Designing a minibinder against the copper chaperone PCu(A)C

The target is the copper chaperone PCu(A)C from Actinomadura.

Target sequence: MKRSAAALAAFLLPLAACSAQDADDDGPRLTVTGAYVRQPPMPDMAAGYLTVRNSGTDADTLVAASSDISGEVQLHTTTPEGKMKQVESWAVPARGRLELSMGGDHLMLMRLKRMPKVGDTVTFTLRFTTSPPMTVRAPVKPTGHRPGSPGTEHEHG

Starting binder sequence: EVKISFFKLASDYDFLMKKGAKKKLYKKDGKYVLRLEKEIKGKIYYFIFTMDKDYNIYFKVEEKQ

This is the structural model for those sequences.
Amino acid sequence: MKRSAAALAAFLLPLAACSAQDADDDGPRLTVTGAYVRQPPMPDMAAGYLTVRNSGTDADTLVAASSDISGEVQLHTTTPEGKMKQVESWAVPARGRLELSMGGDHLMLMRLKRMPKVGDTVTFTLRFTTSPPMTVRAPVKPTGHRPGSPGTEHEHG
Amino acid sequence: EVKISFFKLASDYDFLMKKGAKKKLYKKDGKYVLRLEKEIKGKIYYFIFTMDKDYNIYFKVEEKQ
């Protein structure tokens, strides 16, 4: 049995307590919050919104999305003139977030396989450059839904 | 016509439908057209939204008679 200095050096990193599976690993650490789809005014397309939070030390990039109800999901931005443009990707800054919002960046669901209605849930799969794909469930909200600011404009009466 | 965001479309649609507007949805030249008809103070207005194949949304209001 070899208890040589080499084995001791490798074992003397217990204070790092960093396992291959530990959340202390370098890189992005993504969480998705606030996902929803607005019930669309028109039958062929809908908009989806979500926030990707990154508590990690490295940036990531959202490069694609798909959905169970759509033949194609595109990433869109809105210019100050109200013009919508497809974009290829969005940065998710280290220790920051990517926030999709009305009047801003959003997911556009094209070629709908079914009409999303209030009470439904839409599934998104988000693909990133670095992180594994994330699947999120997005409730369908009324066409006029206005998400509150975090913590203060929530509807509760 | 002016360009609007999808957000503005959704907000205007919700407001007008809650006020009892009548909707007509059709396609013309590859564009979706949503027309909302609403009587306001004795006059009938058409709120017309057009979405082209590039997902630009245009809006105009016309008074009917």
């Amino acid at each position: 049995m070899k208890r040589s200095a080499a084995a001791l050096a490798a074992f003397l990193l217990p204070l790092a307590a960093c396992s291959a599976q530990d959340a202390d690993d370098d890189g992005p650490r993504l969480t998705v919050t606030g996902a929803y789809v607005r019930q669309p005014p028109m039958p062929d397309m809908a908009a989806g919104y979500l926030t990707v939070r990154n508590s990690g030390t490295d940036a990531d990039t959202l490069v694609a999305a798909s959905s169970d109800i759509s033949g194609e999901v595109q990433l869109h931005t809105t210019t100050p003139e109200g013009k919508m443009k497809q974009v290829e990707s969005w940065a998710v800054p280290a220790r920051g977030r990517l926030e999709l919002s009305m009047g801003g960046d959003h997911l556009m669901l094209m070629r709908l396989k079914r009409m999303p209605k209030v009470g439904d849930t839409v599934t998104f799969t988000l693909r990133f450059t670095t992180s594994p794909p994330m699947t999120v469930r997005a409730p369908v909200k009324p066409t006029g839904h206005r998400p509150g600011s975090p913590g203060t404009e929530h509807e509760h009466g | 016509e002016v360009k609007i965001s999808f957000f503005k479309l959704a907000s205007d649609y919700d407001f007008l439908m809650k006020k009892g507007a009548k909707k007509k949805l059709y396609k013309k030249d590859g564009k979706y057209v949503l027309r909302l008809e609403k009587e306001i103070k004795g006059k009938i207005y058409y709120f017309i939204f057009t979405m082209d194949k590039d997902y630009n949304i245009y809006f105009k209001v016309e008074e009917k008679q």

Every structure and every effect on binding described here is a computational prediction, not a measurement.

How does S5A, in the binder loop just before the helix, affect binding? Result: predicted binding suffers greatly. The serine only grazes target G82, and the alanine variant cannot be placed reliably. Losing a polar group may matter, but the contacts do not establish why. The starting design remains the baseline, the best so far.

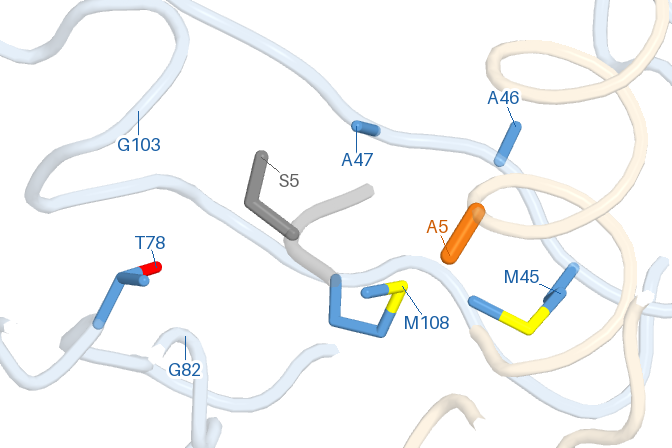
S5A laid onto the earlier pose near target T78 and G82, with the old side chain gray, the new one orange and target residues blue. These views use one predicted model apiece and draw its polar contacts as dashes; only those that persist from model to model count as bonds in the text.

Does binding rise after Y55I, in the binder's fourth strand? Result: no, it is predicted to fall, and Y55 stays. The tyrosine rests against target H76 and M110. A shorter, branched isoleucine may not reach them, though its placement is too uncertain to tell.

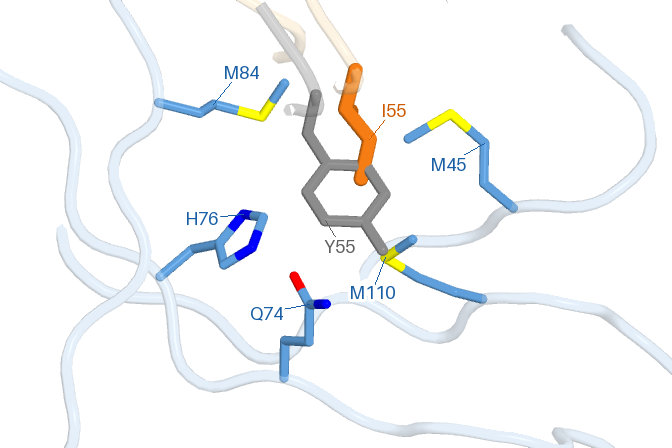
Y55I beside target H76 and M110.

Does A10K, in the helix, leave binding better or worse than the baseline? Result: worse in the prediction, so it is dropped. Alanine lightly brushes target R38, P41 and T143, while the lysine variant has no dependable pose. A long, positive side chain may be unwelcome so near the arginine.

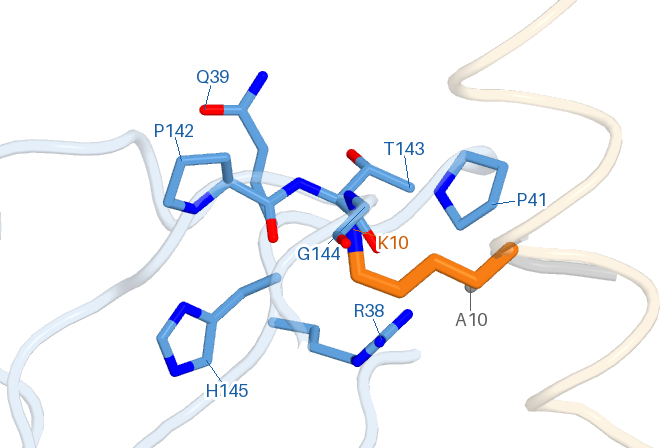
A10K laid onto the earlier pose near target R38, P41 and T143.

Does F6Y, in the helix, make this a weaker binder? Result: no, a stronger one by prediction, and Y6 joins the baseline. Both rings nestle among target P41, M45, A46, A47, M84 and M108. Tyrosine preserves the aromatic fit to this nonpolar patch and adds a hydroxyl, but the unchanged contacts leave the gain unexplained.

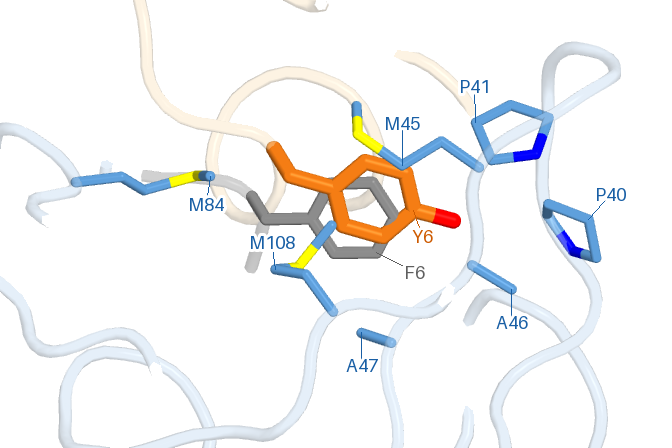
F6Y among target P41, M45, A47, M84 and M108.

Is there any binding benefit from K8R, also in the helix? Result: no predicted benefit and no harm, so K8 stays. Neither side chain keeps a lasting contact with the target, and the charge is the same.

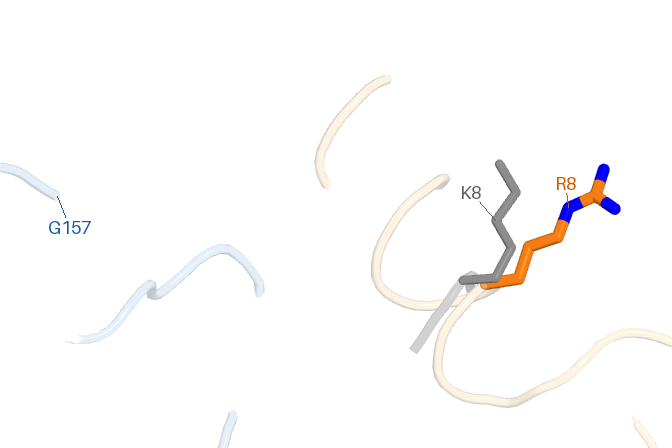
K8R with target G157.

Is the helix variant F7D a weaker or stronger partner for the target? Result: stronger, as modelled, and D7 is carried forward. Phenylalanine lies against target M102 and G103. Aspartate still touches M102, but also forms a salt bridge with target R38 and hydrogen bonds to target Y49 and the G103 backbone. It seems to satisfy polar groups that the ring could not use.

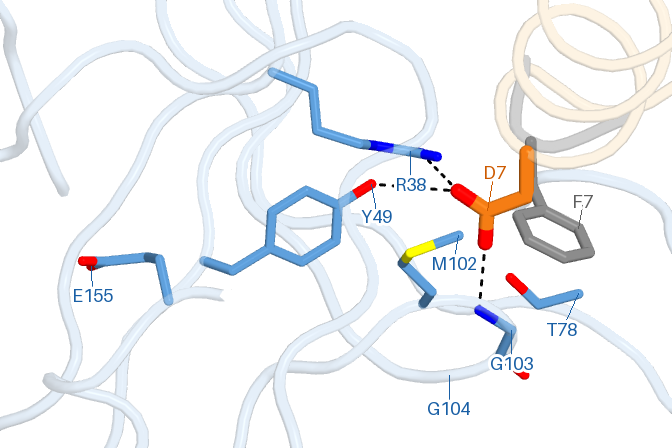
F7D with target R38, Y49, M102 and G103.

What effect does L9I, in the helix, have on binding? Result: an unfavourable one in the prediction, so L9 stays. Both isomers touch target P41 and M42, so the partners alone offer no explanation. Isoleucine branches closer to the backbone, which may suit the helix or the local fit less well.

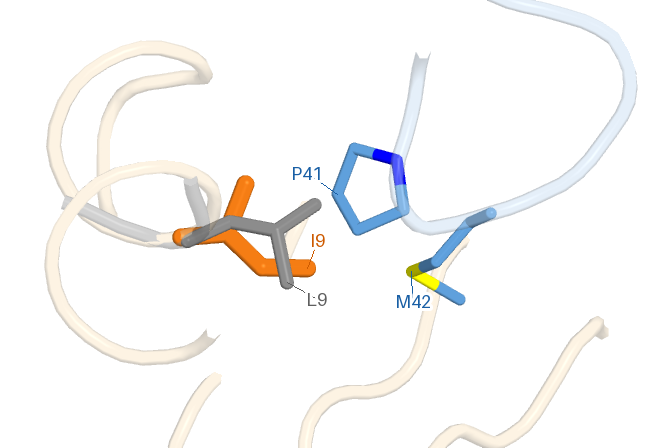
L9I beside target P41 and M42.

Does binding rise after Y32S, in the second strand? Result: yes, computed binding rises, and S32 enters the baseline. Tyrosine leans on target P43 and D44, whereas serine hydrogen bonds to D44. A small hydroxyl donor may suit this acidic loop residue better than a bulky ring. Elsewhere, binder S5 picks up target M84, and binder Y55 gives up its hydrogen bond to D44.

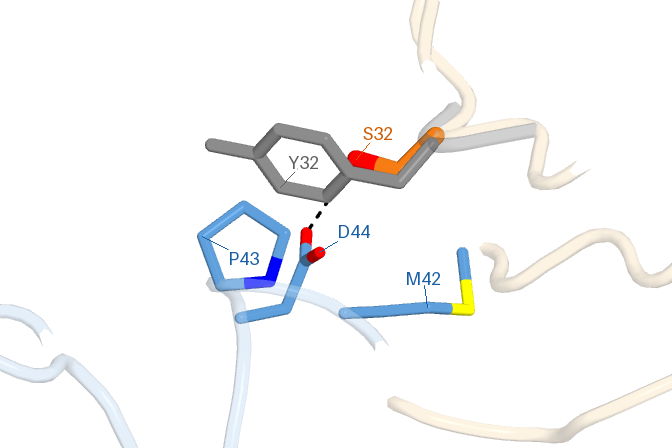
Y32S beside target M42, P43 and D44.

Is binding better or worse with Y13M, further along the helix? Result: predicted to be far worse, so Y13 stays. Methionine reaches the same target residues, P41 and T143, but binder S5 and Y6 both lose target M84. Aromatic rings stack well on proline, and this one may steady the helix in a way a flexible chain cannot.

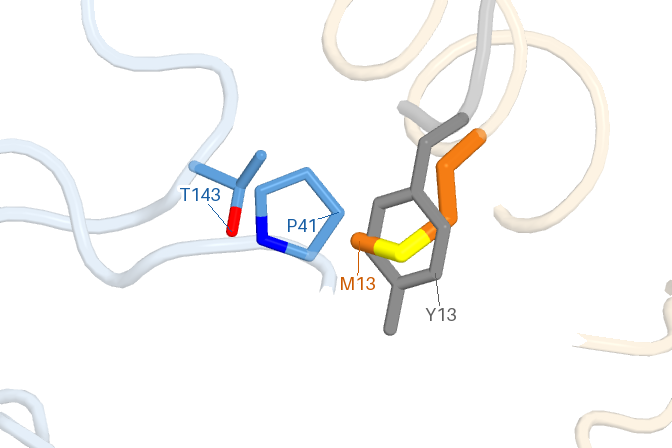
Y13M beside target P41 and T143.

Does A10G weaken the binder? Result: no, predicted binding is about unchanged, and the baseline stands. Glycine, like alanine, only skims target R38, P41 and T143, so the methyl group apparently contributes little. Binder Y6 trades its contact with target P41 for a hydrogen bond to the target's M45 backbone.

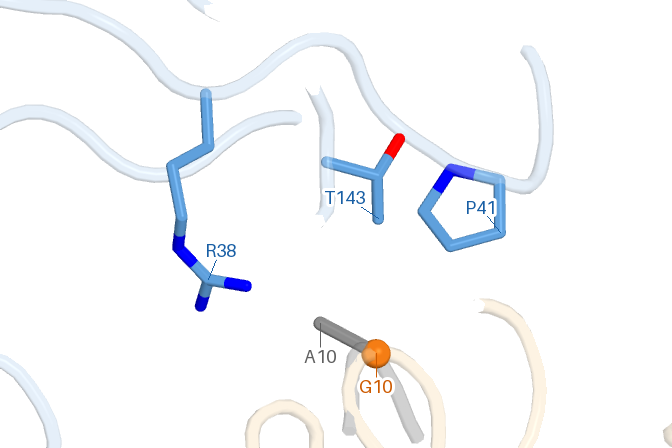
A10G near target R38, P41 and T143.

Does any benefit come from L25Y, in the first strand? Result: neither benefit nor harm is predicted, so L25 stays. Tyrosine keeps leucine's contacts with target M42 and P43 and adds a hydrogen bond to target D44. Binder L34 gains target P41, while binder S5 loses target M84. An added hydrogen bond need not bring a net gain.

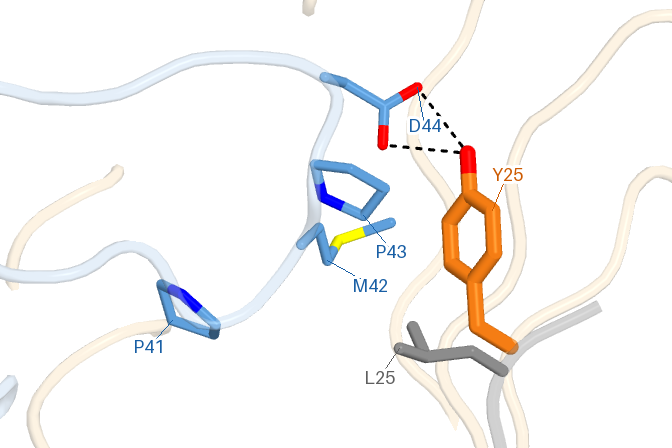
L25Y beside target M42, P43 and D44.

Is the L25V variant a weaker or stronger partner? Result: weaker, the prediction suggests, and it is set aside. Valine keeps target P43 but loses M42, as does binder L9. A new hydrogen bond from binder K23 to the target's P41 backbone apparently cannot compensate. Since leucine and tyrosine both reach M42, length probably matters here.

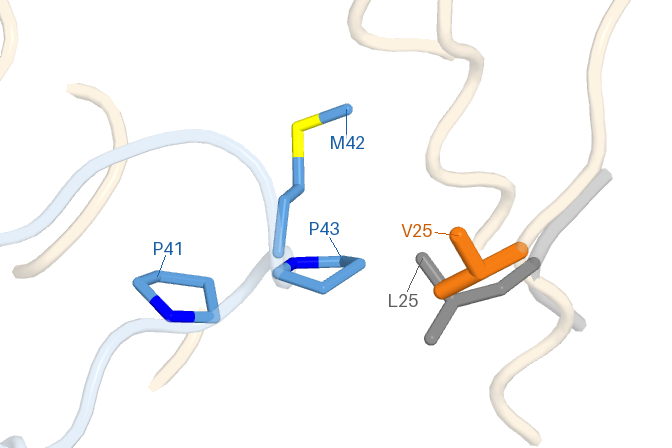
L25V beside target P41, M42 and P43.

How does A10I affect binding? Result: favourably, with predicted binding improving, and I10 is kept. Where alanine hardly reaches the target, isoleucine presses against its R38, P41, M102 and T143. Nonpolar bulk seems to fill a space that alanine and glycine leave open, without lysine's charge. Binder Y6 again exchanges target P41 for the M45 backbone hydrogen bond, while binder S5 and L25 lose target M84 and M42, respectively.

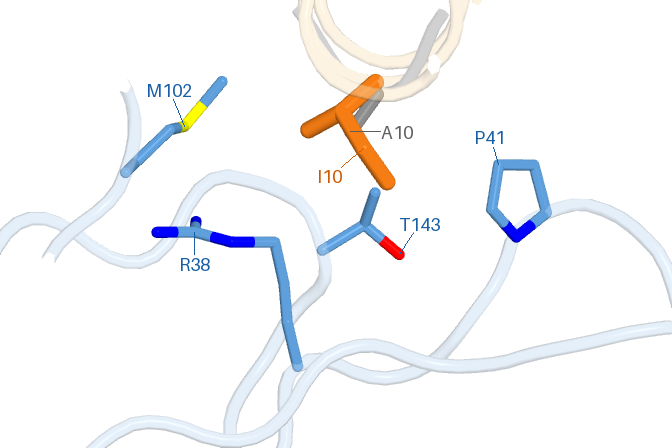
A10I among target R38, P41, M102 and T143.

Does binding rise after L9G? Result: no, it is predicted to fall steeply, and L9 remains. Leucine covers target P41 and M42, while glycine holds no stable contact, although binder L25 regains M42. The likely costs are lost hydrophobic packing and a more flexible helix.

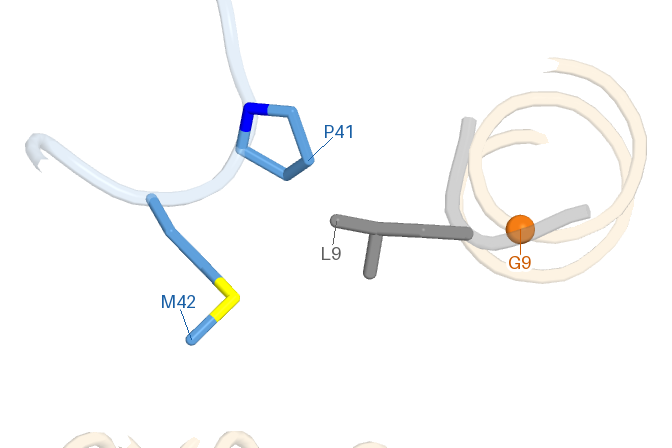
L9G beside target P41 and M42.

Does S5N leave binding better or worse than the baseline? Result: better, as computed, and N5 is adopted. In this baseline, serine hydrogen bonds to the backbone of target G82. Asparagine keeps that bond and also reaches target M84, which binder D7 now touches too. Together with the alanine result, this suggests that the position needs a hydrogen-bonding group and benefits from extra reach.

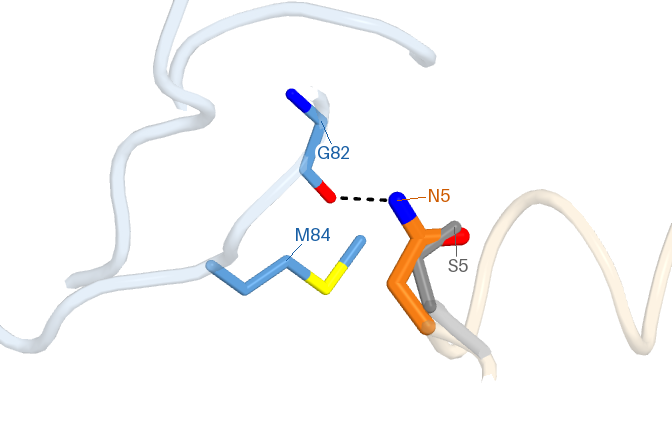
S5N beside target G82 and M84.

Does D14T, in the helix, make the binder weaker? Result: no, modelled binding is about the same, so D14 stays. Both residues sit against target G144, suggesting that the negative charge is dispensable.

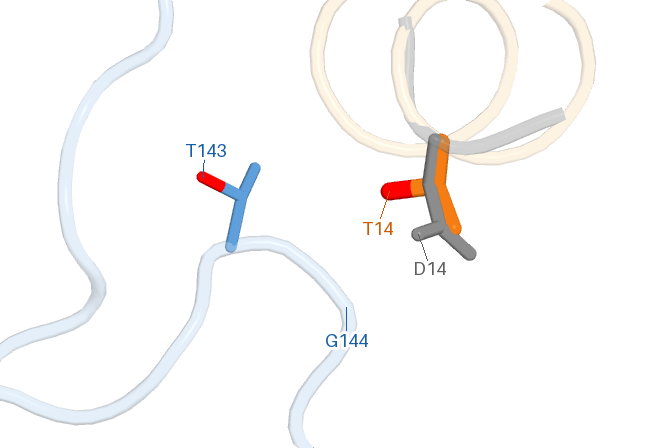
D14T beside target T143 and G144.

Is L34F, in the second strand, a weaker or stronger partner for the target? Result: much weaker by prediction, so L34 stays. Phenylalanine keeps leucine's contact with target M42 and adds target P41, but binder L9 loses M42. The larger ring may disturb its neighbour's fit.

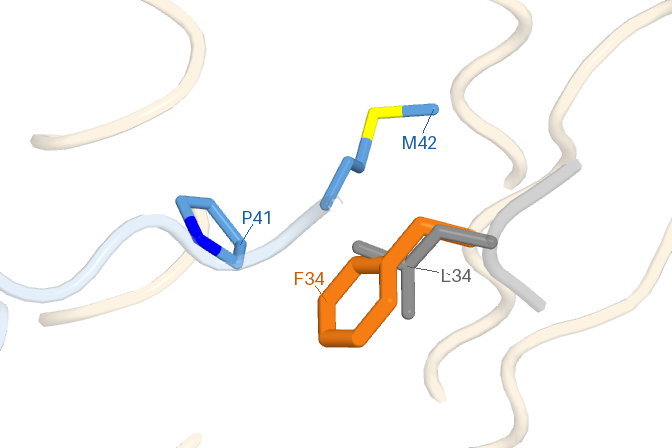
L34F beside target P41 and M42.

The best design overall carries S5N/F6Y/F7D/A10I/Y32S. It is predicted to bind far better than the starting design, and its interface is modelled with confidence.

Final binder sequence: EVKINYDKLISDYDFLMKKGAKKKLYKKDGKSVLRLEKEIKGKIYYFIFTMDKDYNIYFKVEEKQ

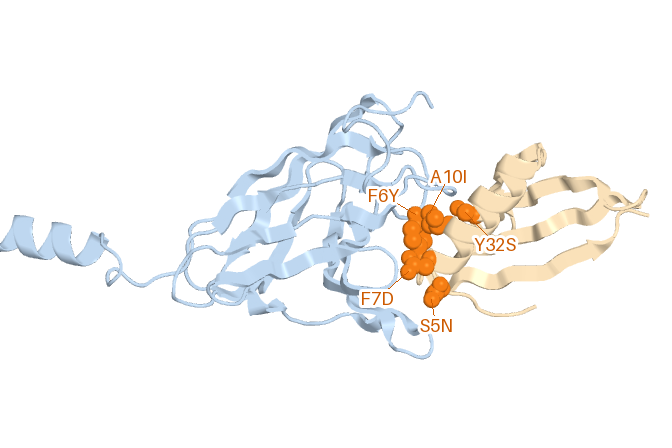
The final complex, with the target pale blue, the binder pale orange and side chains that differ from the start as orange spheres.

What, then, does this target want from a binder? The predictions favour close nonpolar packing around the target loop from P41 to M45 and the methionines nearby. On the binder's helix, that means tyrosines at 6 and 13, leucine at 9 and isoleucine at 10. On its strands, it means leucine at 34, a side chain at 25 long enough to reach target M42, and tyrosine at 55 against target M110.

Around that core, they favour compact polar side chains: binder N5 for the target's G82 backbone, S32 for target D44, and D7 for the target's G103 backbone. The links from D7 to target R38 and Y49 are absent from the final model, so they are less certain guides. Binder positions 8 and 14 tolerate the substitutions tried.

The predictions argue against alanine at binder position 5, lysine at 10, glycine or isoleucine at 9, valine at 25, phenylalanine at 34, and giving up the rings at 13 and 55. Touching the same target residues, or even more of them, does not ensure an equally good fit.